The target is a Cu-Zn superoxide dismutase from Opisthorchiidae, with this sequence: MVSPSLLRLLVILLQQEQKDSSYPVQRAEGVATFLGSVNGQVFFTPTDRGQINITGVLSGFKKRRTMGVHIHETGDLENQCNNAGGHWNPINHTHGGLDSKVRHDGDLGNLETDRRGRMTFNLLVTQSRFDPTDGFIGLSLVIHEQQDDLGQGGNAASLANGNSGRRVACAVIGYKKKPTFGICNLP

The starting design is a 64-residue minibinder with three helices: SFYKFLMKLSKKGVLKIKKAIFAFLKKMRKDLTKKGMKKELDQWEWVHNQFQQIFDAVLYEKDQ

Here is the predicted structure of the unmutated complex.
Amino acid sequence: MVSPSLLRLLVILLQQEQKDSSYPVQRAEGVATFLGSVNGQVFFTPTDRGQINITGVLSGFKKRRTMGVHIHETGDLENQCNNAGGHWNPINHTHGGLDSKVRHDGDLGNLETDRRGRMTFNLLVTQSRFDPTDGFIGLSLVIHEQQDDLGQGGNAASLANGNSGRRVACAVIGYKKKPTFGICNLP
Amino acid sequence: SFYKFLMKLSKKGVLKIKKAIFAFLKKMRKDLTKKGMKKELDQWEWVHNQFQQIFDAVLYEKDQ
């Protein structure tokens, strides 16, 4: 069977699936909650196009810094985030930036802190998955001290981790609990 | 529907089907890329994203 013909069949079947009223009305959502000196929440929300929006605000950073941001391969935050392991890299690519053709699935590039030490997330990633067997739920979001060179640093460390330096803050990415009647965790 | 079918299976059954489907899609992408079929690669991205959303939704519900 020629791959283009099978692809057309899959498009038709999935279009029919979308018309089914039982097609998922609730999509998985994720959250990483930072509870230390760096604090706040980062949310992971699917789009209708199958991408993931990563949005939120973290406070408590040094002001006016450019800092590397990655999803790491474990949710073990011990040893000052070092037990989180390397960047999440299920397809065994070298390190890159968010928009690089060759990158780790966990490579989110750089974010900046403002004059008040806040980092604002507004990222869109493609082909990310939630499920713990091959997705990012249960892994960690890690903020690094230094700017990520996006794989362009010209040495082996650049292709491994972007020369982003020590890990400043980390949090586990968990499923966001759906609100229930009468239960609210707002301060 | 495919969603309803998956909801009737065990979590292990869903994961087996997921692994098979995504392995198949990976092979298809390689073939489309080798043949330089750019329009079909856009359709492939849409197909891949639809399966990803279905499996994420099913597995999320089973973890509740």
């Amino acid at each position: 069977m020629v791959s283009p013909s099978l692809l057309r069949l899959l498009v038709i079947l999935l279009q029919q699936e979308q018309k089914d009223s039982s097609y998922p009305v609730q999509r998985a959502e994720g959250v990483a909650t930072f509870l230390g000196s760096v604090n706040g929440q980062v949310f992971f929300t699917p789009t209708d196009r199958g991408q993931i929006n990563i949005t939120g605000v973290l406070s408590g950073f040094k002001k006016r810094r450019t800092m590397g941001v990655h999803i790491h391969e474990t949710g073990d935050l011990e040893n000052q985030c070092n037990n989180a392991g390397g960047h999440w890299n299920p397809i065994n690519h070298t390190h890159g930036g968010l928009d690089s053709k060759v990158r780790h699935d966990g490579d989110l590039g750089n974010l900046e802190t403002d004059r008040r030490g806040r980092m604002t997330f507004n990222l869109l990633v493609t082909q990310s998955r939630f499920d713990p067997t091959d997705g990012f739920i249960g892994l960690s979001l890690v903020i690094h001290e230094q700017q990520d060179d996006l794989g362009q640093g010209g040495n082996a460390a650049s292709l491994a981790n972007g020369n982003s330096g020590r890990r400043v803050a980390c949090a586990v990415i968990g499923y966001k609990k759906k609100p229930t009647f009468g239960i609210c965790n707002l301060p | 529907s495919f969603y309803k079918f998956l909801m009737k299976l065990s979590k292990k059954g869903v994961l087996k089907i997921k692994k098979a489907i995504f392995a198949f899609l990976k092979k298809m992408r390689k073939d489309l890329t080798k043949k330089g079929m750019k329009k079909e690669l856009d359709q492939w991205e849409w197909v891949h994203n639809q399966f990803q959303q279905i499996f994420d939704a099913v597995l999320y519900e089973k973890d509740q």

The site on the target includes a largely hydrophobic helical stretch (Leu6, Leu7, Leu10, Val11, Leu14) and more polar loops around Tyr23, Arg49, Asp131 and Lys178. All structures and binding effects here are computed, and none was measured. Each step makes replacements in the template, meaning the best design so far.

The binder's Phe24 rests on target Leu6, its Gln50 touches Leu14 and hydrogen-bonds to Gln18 and Tyr23, and its Glu61 grazes Gln26. Could you tell me whether Phe24→Met/Gln50→Lys/Glu61→Lys improves affinity? No, predicted affinity is steady, and the template stays. In a shifted pose, Met24 adds target Leu10, Lys50 loses the bond to Tyr23, and Lys61 has no lasting partner. The binder's Lys18 also loses its salt bridges, so gains and losses may cancel.

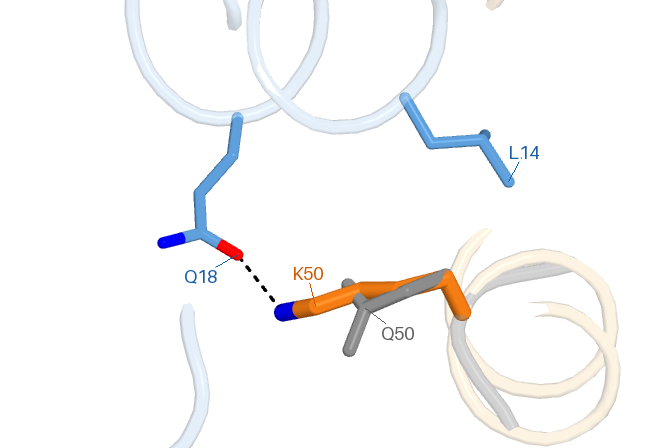
Gln50→Lys beside target Leu14 and Gln18, with the old binder laid onto the new pose, the old side chain gray, the new one orange and target residues blue. Throughout, dashed lines are the polar contacts of just the one model drawn; the discussion ignores those that don't recur across predictions.

The binder's Tyr60 lies against target Ala28, Tyr175 and Lys178 and hydrogen-bonds to the backbone of Lys176. Does the Tyr60→Trp variant retain less affinity than the template? Yes, it is predicted to retain less. Tryptophan lies along Lys176, Lys177 and Lys178, giving up Ala28, Tyr175 and the hydrogen bond. The spot probably suits a smaller ring with a hydroxyl.

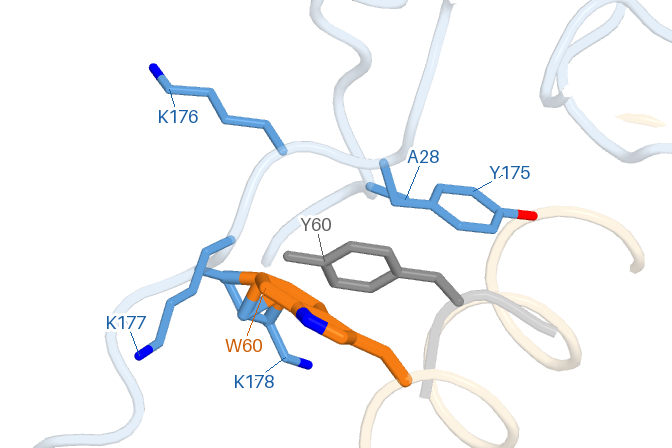
Tyr60→Trp with target Ala28, Tyr175 and Lys176 to Lys178.

The binder's Glu61 only brushes target Gln26. Would passing over Glu61→Ser mean missing a better binder? No, it is expected to bind about the same, so glutamate stays. Serine finds no stable contact, and although bonds to target Asp131 lapse elsewhere, position 61 seems to contribute little.

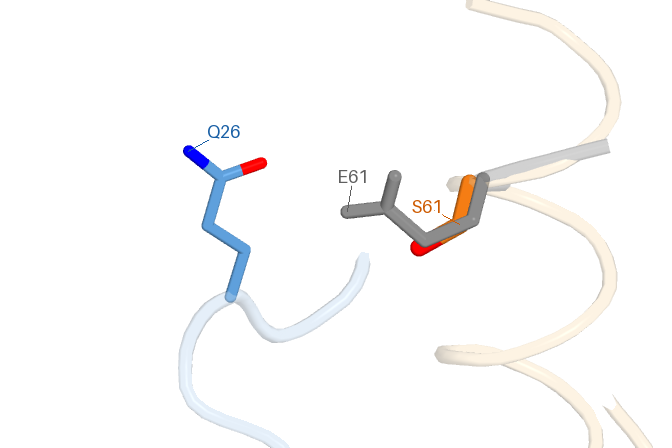
Glu61→Ser near target Gln26.

The binder's Asp56, in the third helix, touches target Phe130 and hydrogen-bonds to the backbone of Phe130 and Asp131. Does Asp56→Pro improve affinity? No, predicted affinity drops, and the model cannot place the binder reliably. Proline cannot reproduce those bonds and tends to kink helices, either of which could be responsible.

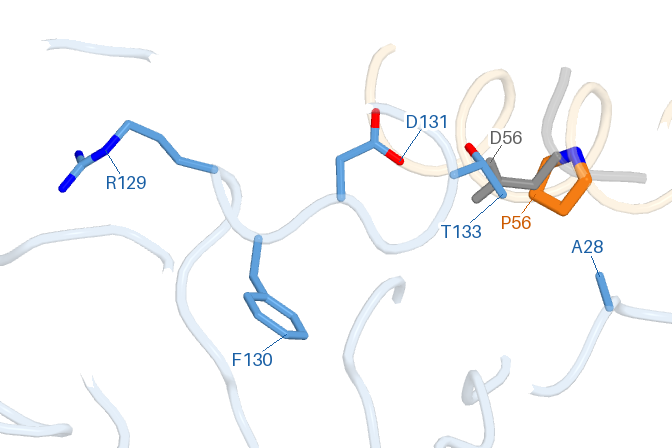
Asp56→Pro with target Ala28, Arg129, Phe130, Asp131 and Thr133.

The binder's Gln53 sits against target Gly50 and hydrogen-bonds to the backbone of Thr47. Does Gln53→Ile leave less affinity than the template has? No, it is predicted to hold more, and it becomes the template. Isoleucine keeps the Gly50 contact without the hydrogen bond. Perhaps a nonpolar group is easier to bury here, though no added contact accounts for the gain.

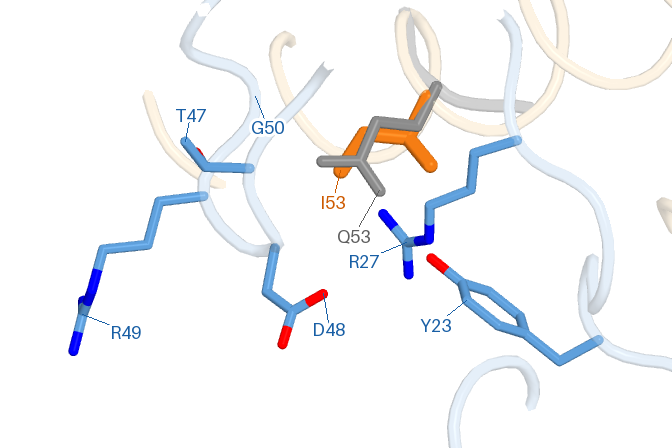
Gln53→Ile with target Tyr23, Arg27 and Thr47 to Gly50.

The binder's Gly13 has no regular partner, its Val47 meets target Leu7, Leu10, Val11 and Leu14, and its Asp63 touches Tyr175. Would skipping Gly13→Asp/Val47→Ala/Asp63→Ser mean missing a better binder? Yes, it is predicted to bind better, and all three replacements enter the template. Asp13 remains unengaged, Ala47 just skims Leu7 and Leu14, and Ser63 keeps Tyr175. These contacts do not explain the improvement, and no single replacement can be credited.

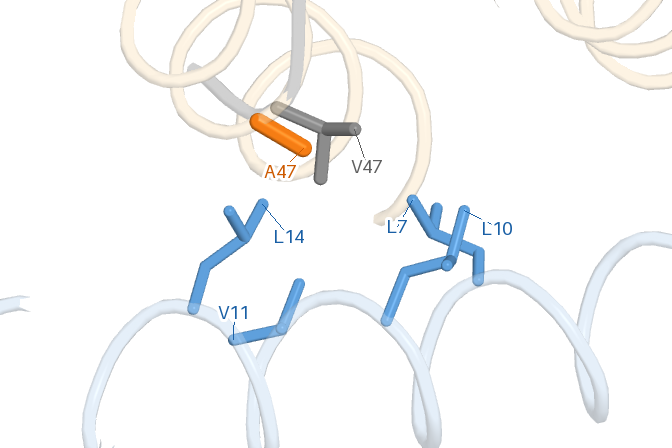
Val47→Ala facing target Leu7, Leu10, Val11 and Leu14.

The binder's Phe24 still rests on target Leu6. Can you say whether Phe24→Met, now on its own, improves affinity? Yes, computed affinity improves, and the template takes it up. Methionine keeps Leu6, while the binder's Leu32 gains target Ser3. A flexible hydrophobic chain may let the helices settle together more comfortably than a rigid ring does.

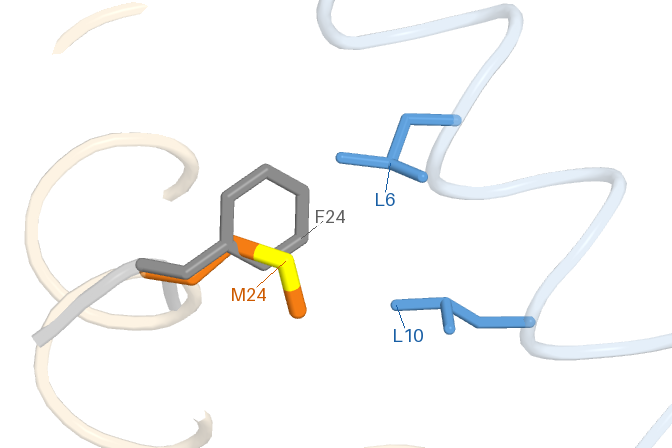
Phe24→Met beside target Leu6 and Leu10.

The backbone of the binder's Phe2 hydrogen-bonds to target Glu17, and its Leu25 grazes Leu10. Its Gln64 touches Lys178 and bonds to the backbone of Lys176 and Lys178. Does Phe2→Trp/Leu25→Lys/Gln64→Arg retain less affinity than the template? Yes, far less is predicted, and no dependable pose emerges. Added positive charge near a leucine or among the target's lysines could be costly, as could the bulkier ring, but these effects cannot be separated.

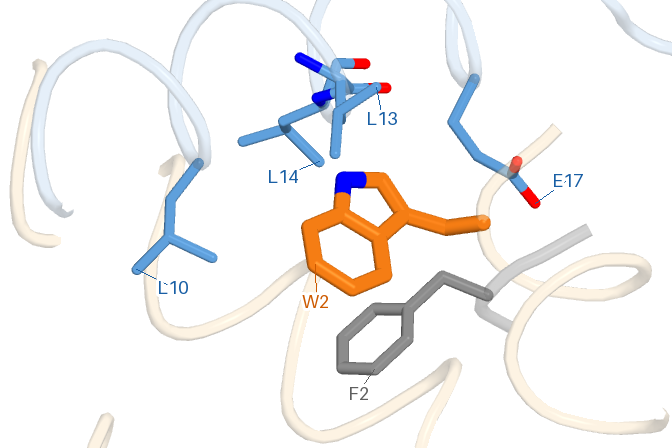
Phe2→Trp with target Leu10, Leu13, Leu14 and Glu17.

The binder's Tyr3 touches target Pro24 and bonds through its backbone to Glu17, while its Trp46 covers Val11, Leu14 and Gln15. Its Asn49 touches Gly50 and bonds to the backbone of Arg49. Would leaving out Tyr3→Met/Trp46→Phe/Asn49→His cost us a better binder? No, modelled binding declines. Met3 trades Pro24 for Tyr23, Phe46 trades Leu14 for Gln18, and His49 bonds instead to the backbone of Asp48 and Gly50. Reduced cover of the target's leucines may matter, since the binder's Met24 also leaves Leu6.

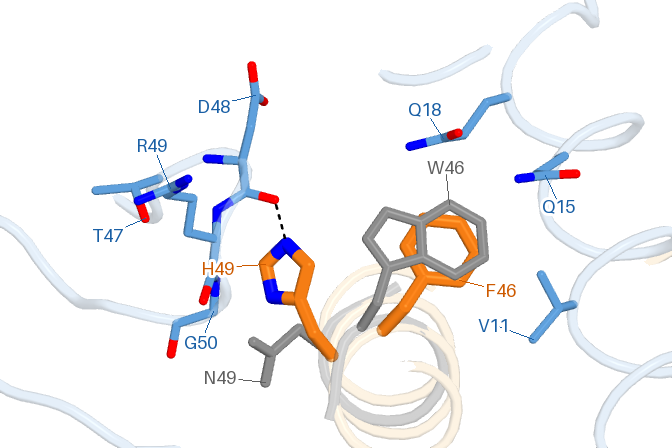
Trp46→Phe and Asn49→His with target Val11, Gln15, Gln18 and Thr47 to Gly50.

In the current template, Ile53 lies against target Arg27 and Asp48. Does Ile53→Glu raise affinity? No, predicted affinity falls. Glutamate forms a salt bridge with Arg27, but the packing goes, as does the bond from the binder's Asn49 to the Arg49 backbone. With isoleucine also ahead of glutamine, this position appears to prefer nonpolar contact, and nearby Asp48 may repel another acid.

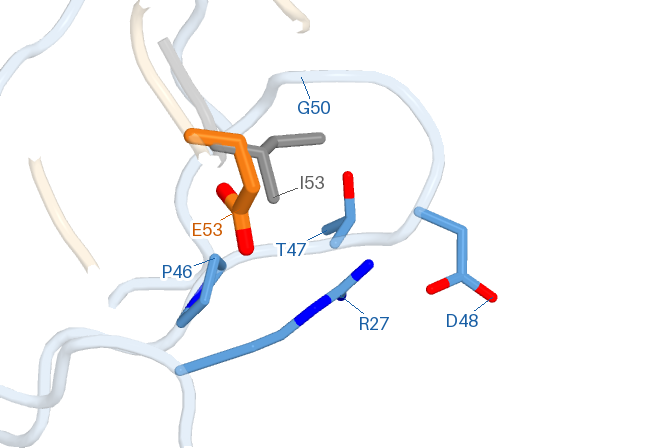
Ile53→Glu with target Arg27, Pro46, Thr47, Asp48 and Gly50.

The binder's Lys18 forms salt bridges with target Asp131 and Asp134. Does the Lys18→His variant hold less affinity than the template? Yes, it is expected to hold less. Histidine touches and hydrogen-bonds to Asp131 but loses Asp134, and the binder's Leu15 leaves target Thr133. Being shorter and mostly neutral, histidine is probably a poorer match for this acidic loop.

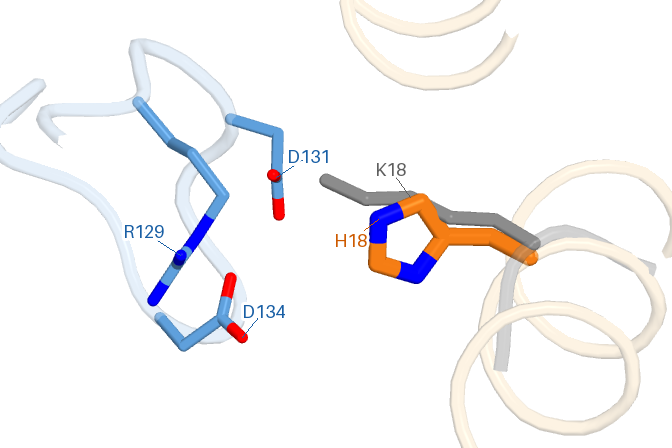
Lys18→His with target Arg129, Asp131 and Asp134.

Besides Lys18 at those aspartates, the binder has Ile54 against target Tyr23, and Asp56 touching Phe130 and bonding to its backbone. Would setting aside Lys18→Asn/Ile54→Trp/Asp56→Asn mean missing a better binder? No, predicted binding declines sharply, and the binder's placement becomes uncertain. Losing the lysine's charge plausibly contributes, as with histidine, but crowding by tryptophan or the change at 56 may share the blame.

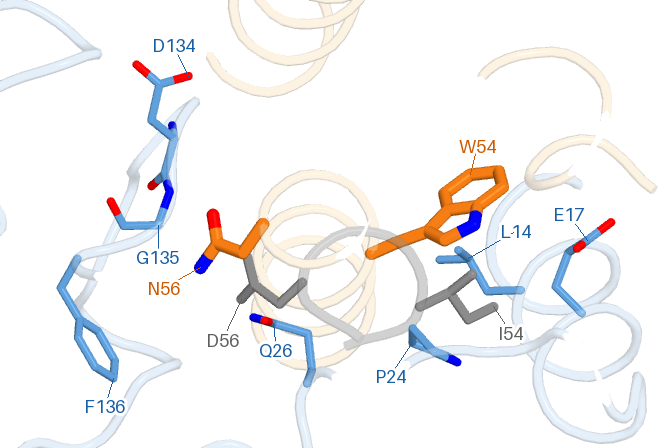
Asp56→Asn and Ile54→Trp with target Leu14, Glu17, Pro24, Gln26 and Asp134 to Phe136.

The binder's Ser1 touches target Asp20 and hydrogen-bonds to Ser22, its Tyr3 meets Glu17 and Pro24, and its Leu32 sits on Ser3 and Pro4. Does Ser1→Tyr/Tyr3→Phe/Leu32→Tyr improve affinity? No, computed affinity drops steeply. Tyr1 bonds through its backbone to Glu17 and Asp20, Phe3 keeps the old contacts, and Tyr32 moves to Val2 and Leu7. The binder's Asp31 and Met37 lose target Ser3 and Pro4, suggesting a disturbed fit at the target's N-terminus, though the cause is not isolated.

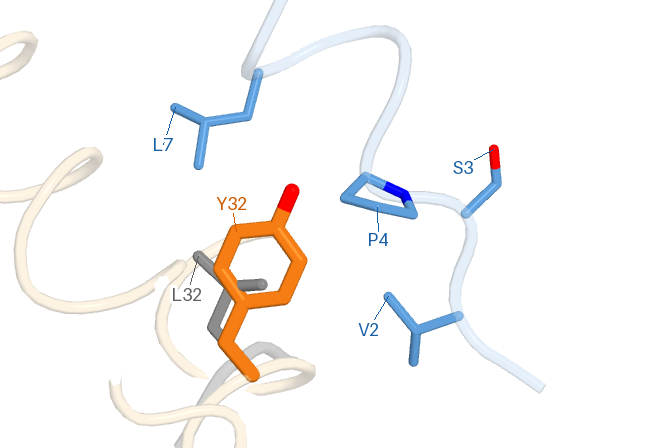
Leu32→Tyr with target Val2, Ser3, Pro4 and Leu7.

The binder's Lys4 leans on target Ser22. Does Lys4→Leu retain less affinity than the template? No, it is predicted to retain about the same, and lysine stays. Leucine makes the same contact, so the charge seems unimportant here.

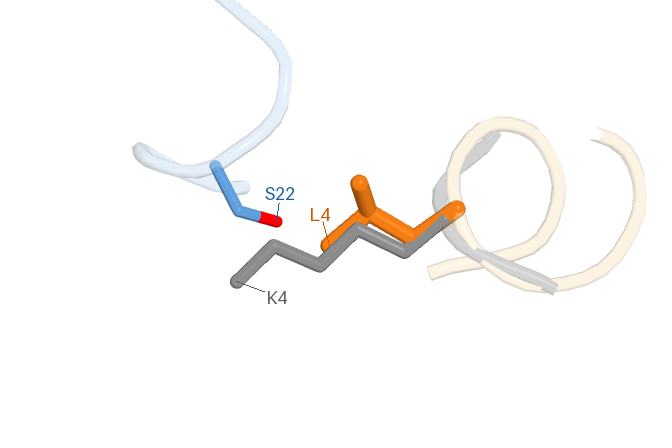
Lys4→Leu beside target Ser22.

The binder's Met24 touches target Leu6, its Met28 spans Ser3, Leu6 and Leu7, and its Asn49 meets Gly50 and the Arg49 backbone. Would dropping Met24→Tyr/Met28→Ala/Asn49→Gln mean missing a better binder? No, it is modelled to bind far more weakly. The pose shifts, and Tyr24 gains Leu7, Leu10 and backbone hydrogen bonds. However, Ala28 of the binder scarcely reaches target Val2, Gln49 holds nothing consistently, and Lys18 loses target Asp134. Together, these losses probably outweigh the new contacts.

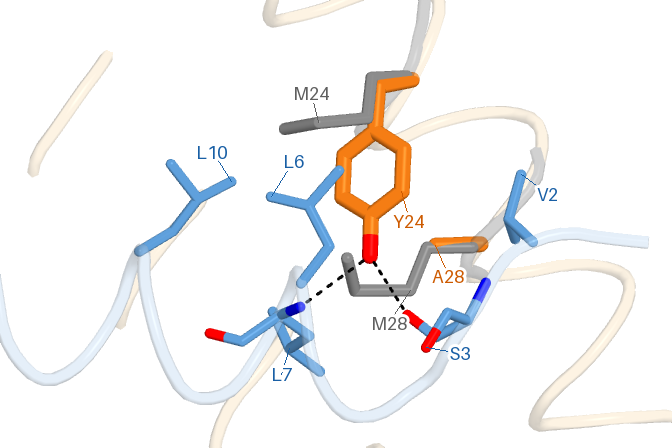
Met24→Tyr and Met28→Ala with target Val2, Ser3, Leu6, Leu7 and Leu10, the old binder laid onto the new pose.

The best design overall carries Gly13→Asp/Phe24→Met/Val47→Ala/Gln53→Ile/Asp63→Ser and is predicted to bind far better than the start, with a confidently modelled interface: SFYKFLMKLSKKDVLKIKKAIFAMLKKMRKDLTKKGMKKELDQWEWAHNQFQIIFDAVLYEKSQ

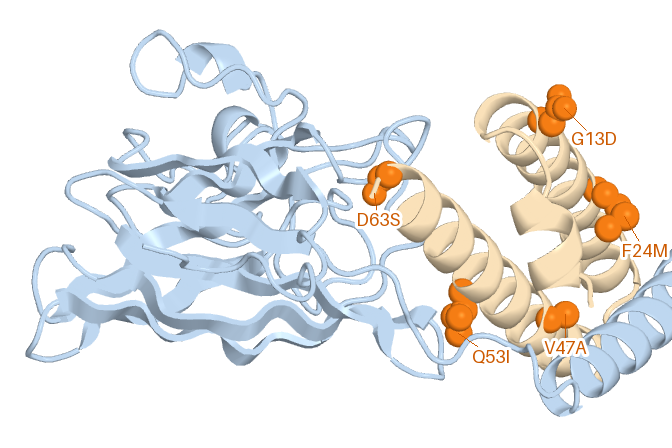
The final complex, with the target pale blue, the binder pale orange and side chains that differ from the start as orange spheres.

Against this target, the predictions favor hydrophobic cover for its N-terminal helix, supplied by the binder's Met24, Met28, Leu32, Trp44, Trp46 and Phe51. Only position 24 among these was tested alone, and there methionine beats phenylalanine, while a small alanine is acceptable at 47. Around the target's loops, they favor nonpolar isoleucine at binder position 53, positive lysine at 18 facing Asp131 and Asp134, and tyrosine at 60 and aspartate at 56 bonding to the target backbone. Binder positions 4 and 61 look tolerant.

The predictions argue against proline at 56, glutamate at 53, histidine at 18 and tryptophan at 60. Combinations that introduced a larger aromatic residue also fared badly, although the rings were never tested apart from their companions. An extra salt bridge or hydrogen bond does not ensure better predicted binding when existing packing is lost.